Nanobody mutations at the interface with a Bacteroidia nucleotidyltransferase-like protein

The starting design was a 116-residue nanobody that sat against strands and neighbouring helices of its target, a nucleotidyltransferase-like protein from Bacteroidia, mainly through CDR2 and CDR3. All structures and outcomes here were computed, not measured.

Target sequence: MNKDVLFKEIVNILKKRGVEKAVLFGSFSYGKPNAESDIDLLAIKNIPEEEVRKLRIEIKKDLWVNLKSEKRAFDVIVDSEARMRRRIALGDKFYDEILNKGKILYEQ

Starting nanobody: QLQLVESGGGLVQAGGSMRLSCAASGTIRVVSNGWHRQAPGKQRELVAKIIFSFTYYDDSVKGRFTISRDNTKNTVYLQMNSLKVEDTAVYYCAARELGNVDADYWGQGTQVTVSS

Folding the sequences together gives this model.
Amino acid sequence: MNKDVLFKEIVNILKKRGVEKAVLFGSFSYGKPNAESDIDLLAIKNIPEEEVRKLRIEIKKDLWVNLKSEKRAFDVIVDSEARMRRRIALGDKFYDEILNKGKILYEQ
Amino acid sequence: QLQLVESGGGLVQAGGSMRLSCAASGTIRVVSNGWHRQAPGKQRELVAKIIFSFTYYDDSVKGRFTISRDNTKNTVYLQMNSLKVEDTAVYYCAARELGNVDADYWGQGTQVTVSS
């Protein structure tokens, strides 16, 4: 599967789960990925923080089921809109790197 | 196909202001917007970027430049105040198509010249 098709399928999977904002980070965004590189994703949805873990599990399952032919690991970070905004306001270095260097997949 | 059309460049005196616009056309959804600049003999550098509702600025322009986006017009702006001679460059807007991670789309560039 070429990269354009792969990332369009990733976007479709995330949208079906109601993810509102998605960012690609890590080597696929600002490095030189190889055949063994993970795909690093940030997924944001306006939900209560206690629901984030369940959403993360569901997204990882959907990615595995629909994209297992890629034979590639997915590292998915899921956060609520509220927690993302708090971490950014506090100067979180992880969010600073992702927003500075990351590639937006989509924003609703 | 995504097309970016920059406007607003020109000649301005140091200390002056200028506003650049970048309109995206077509049916393609733009997922990131940024302004870059390239001075003669230098590499193209990021000036400002807008992601979701958050902005990032190069230190050399922080406090003087403001990036903003009007999603209803699919247009991004760069307001440049307190311009300095060292801001002289060709300014390019950049955008990324939804799901396309390999390449940014670039405008043709607009010359900004700041005279002392």

Numbering is sequential along each chain, and residues belong to the nanobody unless marked as the target's. In CDR2, Ile51, Phe52 and Phe54 covered a largely nonpolar surface that included target Val23, Ile88, Leu99 and Ile104, while Lys49 and Ser53 supplied hydrogen bonds. In CDR3, Val101 rested on target Phe7 and Leu24, and Arg96 lay against target Lys103. Each candidate was made from and compared with the baseline, the best design up to that point.

1. The CDR3 mutation p.Gly99Asn came out behind in the prediction. Gly99 had only grazed target Asp4, Phe7, Lys8 and Leu105, and the mutant could not be placed reliably. The loop may have needed glycine's small size or flexibility.

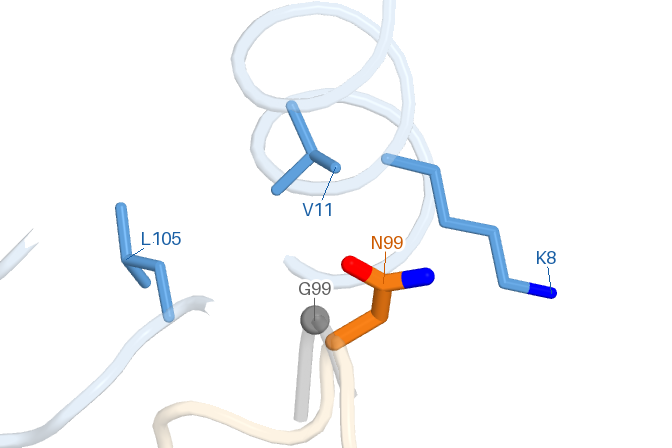
p.Gly99Asn is shown with the old residue in gray, the new one in orange and target Lys8, Val11 and Leu105 in blue. Each close-up shows one of several predicted models, with close polar atoms joined by dashes; the text counts only contacts that most of the models share.

2. With p.Val31Phe in CDR1, predicted affinity was lower. Valine had rested on target Ile104 and Tyr106. No dependable binding arrangement emerged for phenylalanine, whose ring was perhaps too bulky there.

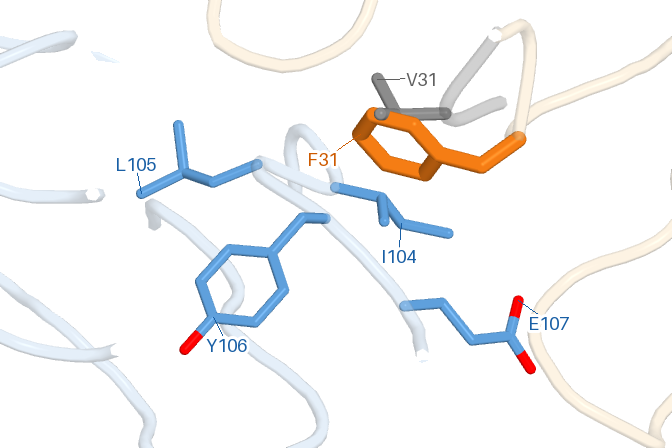
p.Val31Phe beside target Ile104, Leu105, Tyr106 and Glu107.

3. The predicted effect of p.Asn100Ser in CDR3 was positive, and it entered the baseline. Both residues merely brushed target Asp4, so local contacts did not explain the gain. A new salt bridge between Glu97 and target Lys8 may have contributed.

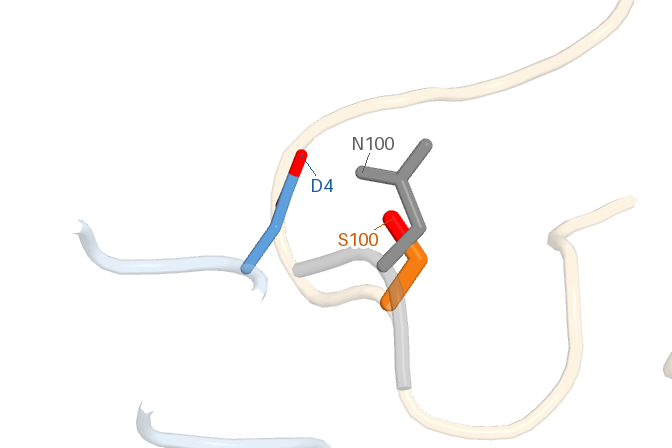
p.Asn100Ser near target Asp4.

4. Also in CDR3, p.Arg96Gln came out ahead in the prediction and was carried forward. Arginine had held a positive charge against that of target Lys103. Neutral glutamine still touched that lysine, and also met target Ile104 and hydrogen-bonded to its backbone, plausibly trading repulsion for a useful bond. Among other shifts, Phe52 reached target Ile44 and Ser53 bonded to target Glu81, while the Glu97 salt bridge disappeared.

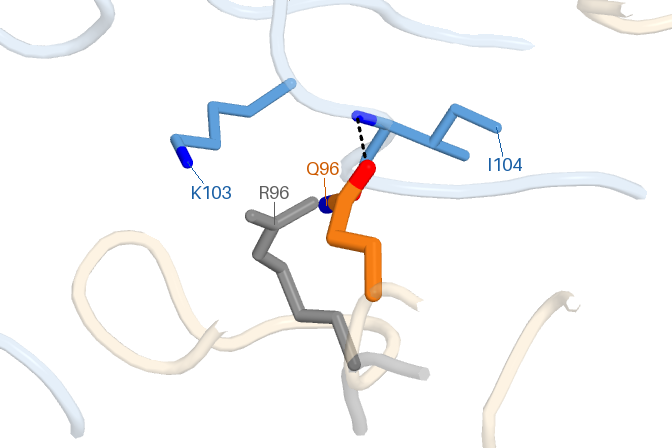
p.Arg96Gln with target Lys103 and Ile104.

5. Together, p.Lys49Ala in CDR2 and p.Val101Tyr in CDR3 gave far lower predicted affinity. Lys49 had bonded to the backbone of target Asn100, and Val101 had fitted against target Lys3, Phe7 and Leu24. The candidate's placement was uncertain, and a lost bond, crowding by tyrosine or both could have been responsible.

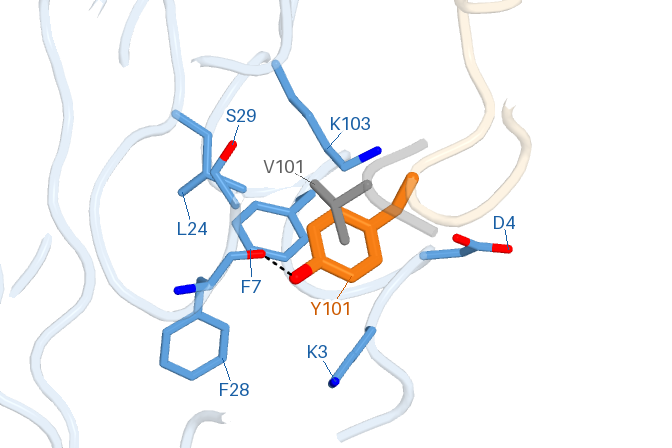
p.Val101Tyr among target residues including Lys3, Phe7 and Leu24.

6. Pairing p.Ser53Thr in CDR2 with p.Val101Asn had a negative predicted effect. Threonine preserved the hydrogen bonds to target Glu81 and Arg85. Asparagine left target Phe7 and Leu24 to bond with target Ser29, and Gln96 lost its bond to the target backbone. Giving up nonpolar contact was a plausible cause, though neither mutation was tested alone.

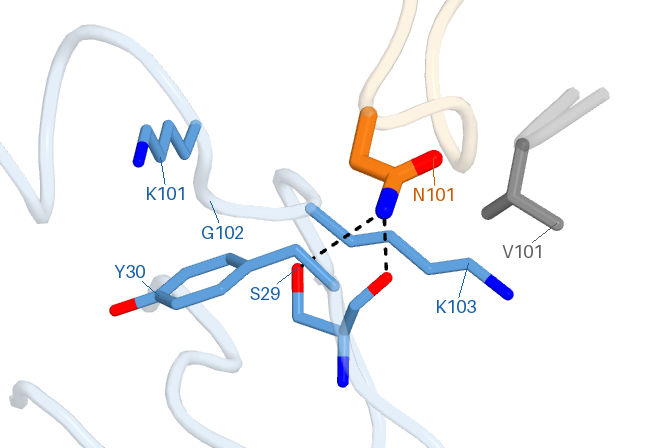
p.Val101Asn near target Ser29, Tyr30 and Lys103, with the old binder overlaid on the new pose.

7. Combining p.Ser53Thr and p.Phe54Leu in CDR2 left predicted affinity about the same, and neither was kept. Like phenylalanine, leucine lay against target Glu81, Met84, Arg85, Ile88 and Leu99, and threonine retained serine's partners. This helical patch apparently accepted a nonpolar side chain without a ring.

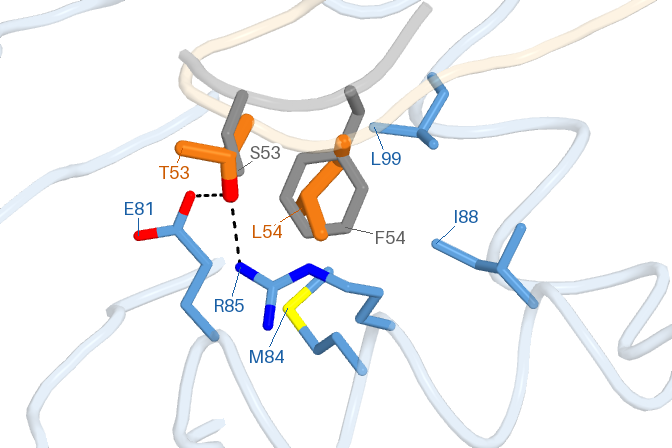
p.Ser53Thr and p.Phe54Leu with target Glu81, Met84, Arg85, Ile88 and Leu99.

8. The candidate carrying p.Phe52Met and p.Ser53Thr came out far behind in the prediction. Phe52 had spanned target Lys21, Val23, Ile44, Ile104 and Glu107, of which methionine reached only Lys21 and Ile44. Thr53 bonded to target Arg85 but not Glu81. Since threonine had been tolerated in candidate 7, losing the ring was the likelier cause, although this was not isolated.

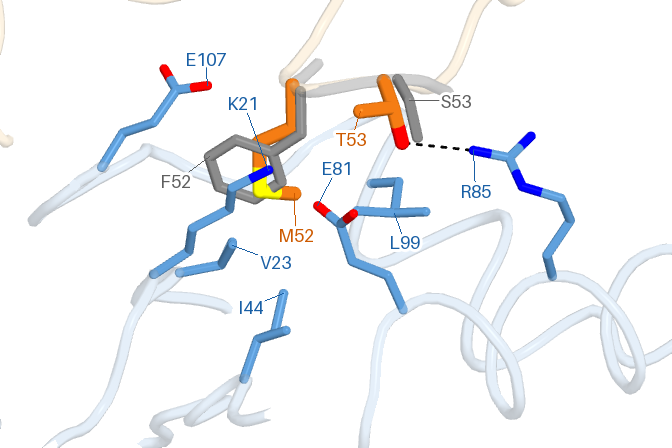
p.Phe52Met and p.Ser53Thr with target Lys21, Val23, Ile44, Glu81 and Arg85.

9. For p.Tyr56Asn in CDR2, the predicted effect was roughly neutral, and the baseline stood. Asparagine maintained tyrosine's contact with target Asn100 and added a hydrogen bond to target Asp96. Such a bond may gain little when it replaces bonds to water.

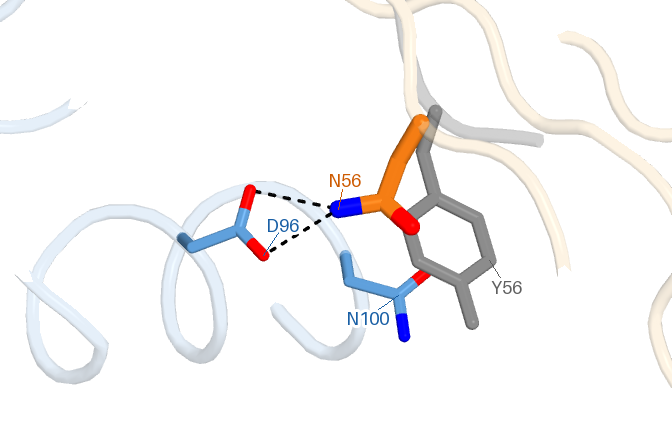
p.Tyr56Asn beside target Asp96 and Asn100.

10. Predicted affinity with p.Lys49Tyr was far lower. Lysine had lain along target Asn100 and bonded to its backbone, whereas the mutant had no trustworthy pose. A rigid ring probably could not mimic a flexible chain tipped with an amino group.

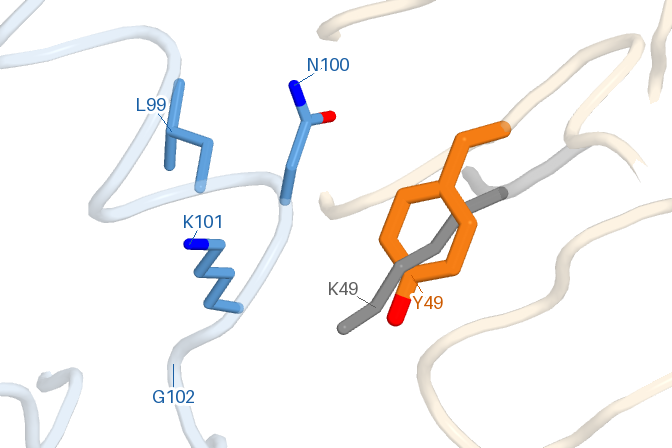
p.Lys49Tyr by target Leu99, Asn100, Lys101 and Gly102.

11. The mutation p.Phe52Asp had a strongly negative predicted effect. The complex could not be modelled with confidence. Aspartate would put a negative charge where the ring had covered target Val23, Ile44 and Ile104, close to target Glu107, which was probably costly.

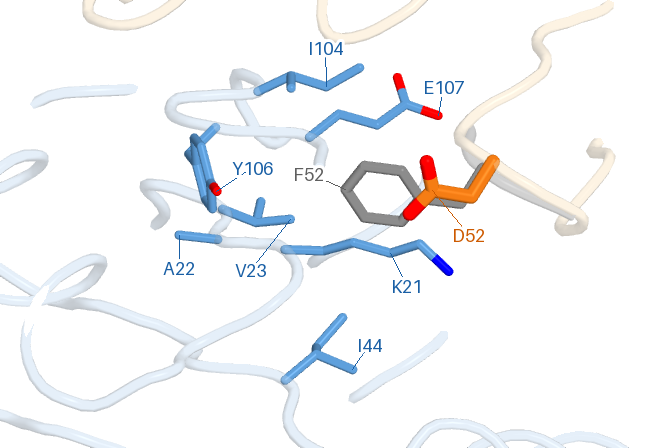
p.Phe52Asp, overlaid on the earlier design's pose, with target Val23, Ile44, Ile104 and Glu107.

12. At the same position, p.Phe52Asn fell far behind in the prediction. Again no reliable pose was found. Because asparagine is uncharged, the common problem at this position seemed to be loss of the broad nonpolar ring over the target's strands.

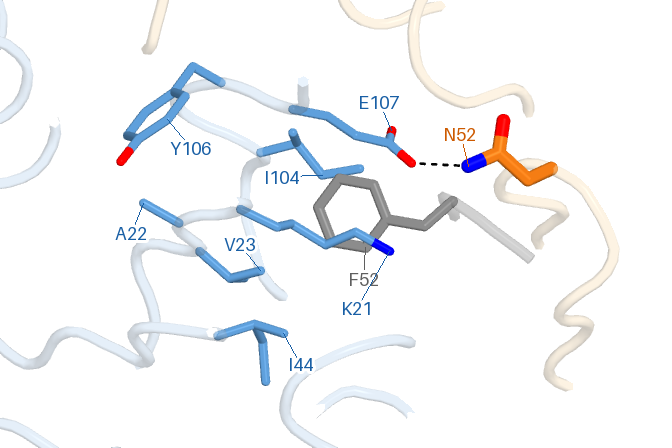
p.Phe52Asn with target Lys21, Val23, Ile44 and Ile104.

13. With p.Phe54Asp, predicted affinity was much lower. Aspartate formed a salt bridge with target Arg85 and still touched target Ile88 and Leu99, but lost target Met84 and Glu81. Ser53 also lost its bond to that glutamate. The salt bridge probably could not repay the cost of placing a charge on a nonpolar patch.

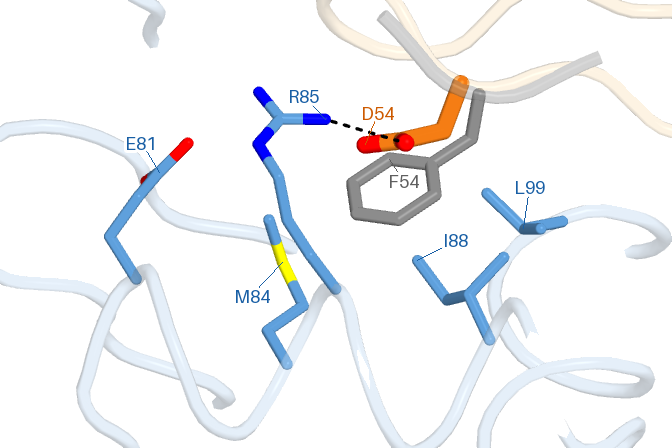
p.Phe54Asp against target Glu81, Met84, Arg85, Ile88 and Leu99.

14. In CDR3, p.Ser100Gly came out about level in the prediction, so serine stayed. A glancing contact with target Asp4 gave way to one with target Lys103, and Gly99 gained a backbone hydrogen bond to target Ile104. Either small residue seemed to suit this peripheral position.

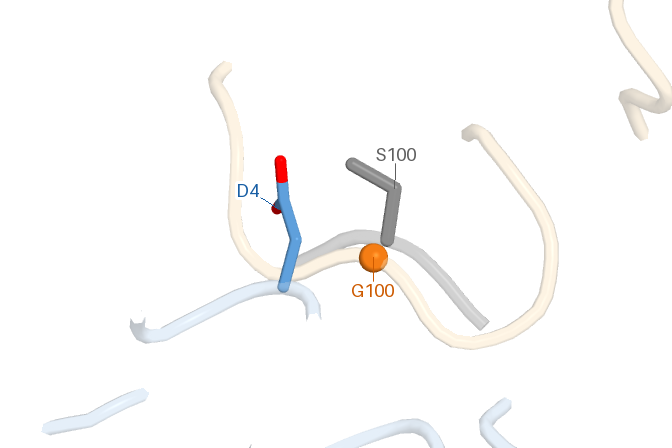
p.Ser100Gly near target Asp4.

15. The predicted effect of p.Leu98Asp in CDR3 was negative. Leucine had leaned on target Ile104, whereas aspartate only skimmed target Leu105 and Tyr106. Phe52 also lost touch with target Ile44, and Phe54 with target Glu81. A short, charged side chain presumably made a poor partner for the isoleucine.

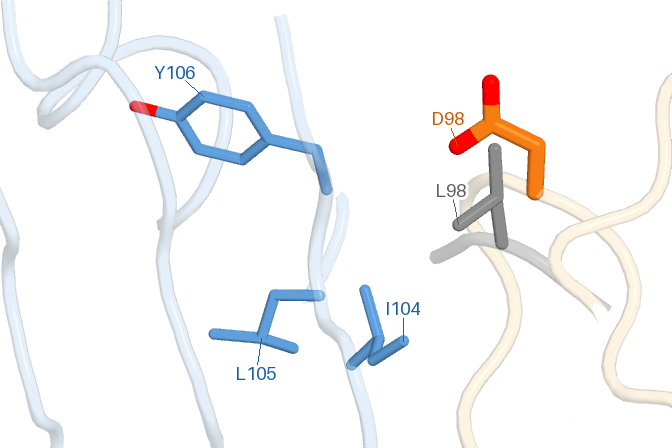
p.Leu98Asp alongside target Ile104, Leu105 and Tyr106.

16. The p.Lys49Val candidate came out behind in the prediction. Valine scarcely reached target Leu99 and Asn100, and its side chain could not replace lysine's hydrogen bond. Ser53 lost its bond to target Glu81 as well. As with alanine and tyrosine, the result suggested that lysine's reach and amino group mattered.

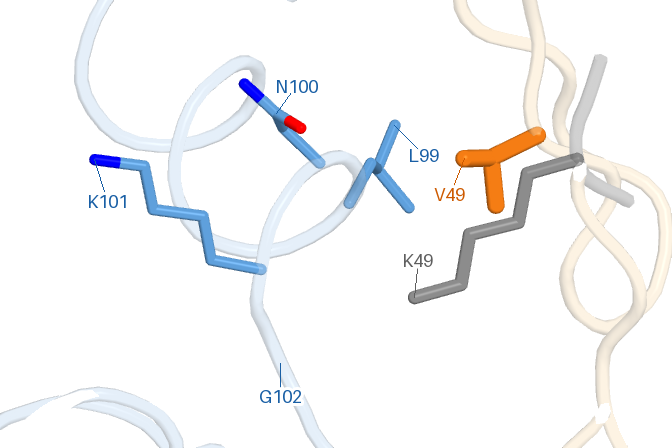
p.Lys49Val by target Leu99, Asn100, Lys101 and Gly102.

17. Predicted affinity was essentially unchanged by p.Ile51Phe in CDR2, which was not adopted. The ring retained isoleucine's contacts with target Leu99 and Ile104 and added target Val23, Ile98 and Gly102. The contacts did not explain why wider coverage brought no advantage.

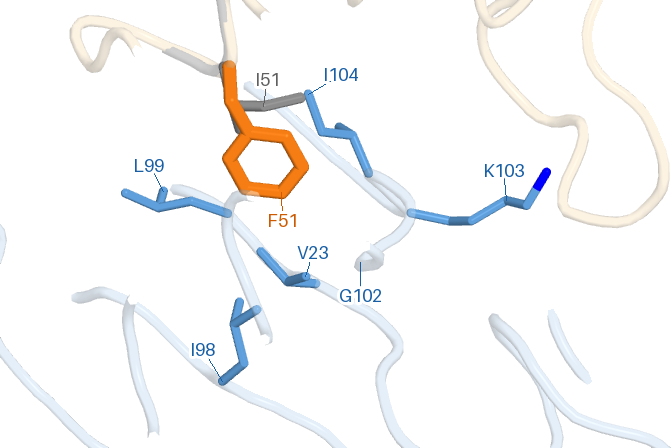
p.Ile51Phe among target Val23, Ile98, Leu99, Gly102 and Ile104.

18. Together, p.Ile28Asp in CDR1 and p.Ile51Met in CDR2 gave higher predicted affinity, and both were kept. Position 28 had no lasting target contact before or after. Methionine added target Val23 and Gly102 to isoleucine's partners, and Gly99 formed backbone-to-backbone hydrogen bonds with target Ile104 and Leu105. Ser53 lost its bond to target Glu81, and Asp102 its salt bridge to target Lys3. Flexible methionine may have fitted more easily than isoleucine or phenylalanine, but the two mutations' contributions were not separated.

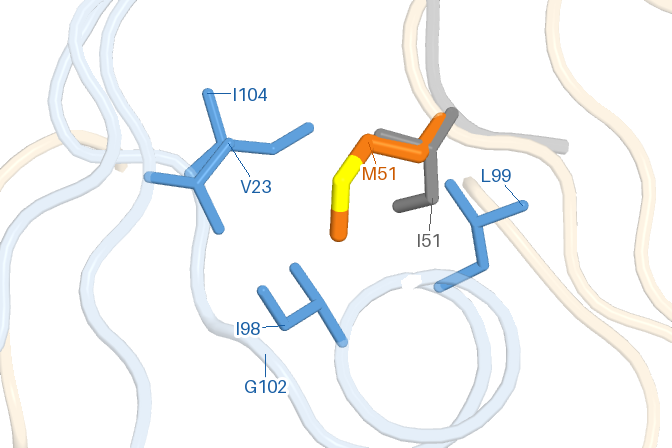
p.Ile51Met among target Val23, Ile98, Leu99, Gly102 and Ile104.

Candidate 18 was the best design overall, carrying p.Ile28Asp, p.Ile51Met, p.Arg96Gln and p.Asn100Ser. It came out far ahead of the start in the prediction, with moderate confidence in its modelled interface.

Final nanobody: QLQLVESGGGLVQAGGSMRLSCAASGTDRVVSNGWHRQAPGKQRELVAKIMFSFTYYDDSVKGRFTISRDNTKNTVYLQMNSLKVEDTAVYYCAAQELGSVDADYWGQGTQVTVSS

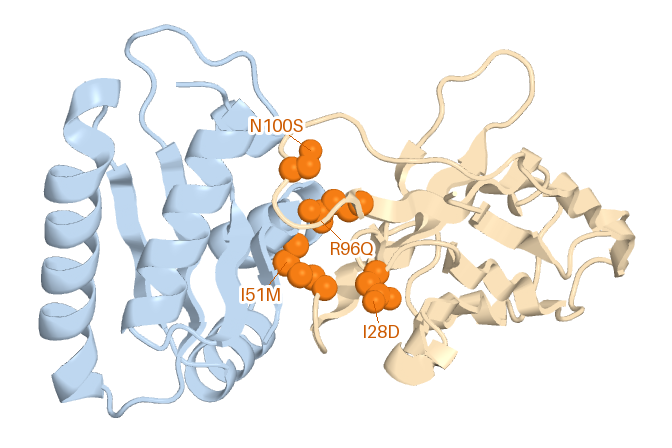
The whole final complex, with the target pale blue, the binder pale orange and side chains that differ from the start as orange spheres.

Against this target, the predictions favored a nonpolar CDR2 core: an aromatic ring at 52 over the target's strands, phenylalanine or possibly leucine at 54 against its helices, and a sizeable hydrophobic residue at 51. Around that core, they favored hydrogen bonds to the target backbone from Lys49, Gln96 and Gly99, a small residue at 100, and nonpolar Leu98 and Val101. They disfavored polar or charged replacements at the nonpolar contacts, larger residues at 31 and 99, replacement of Lys49, and a positive charge at 96 beside target Lys103.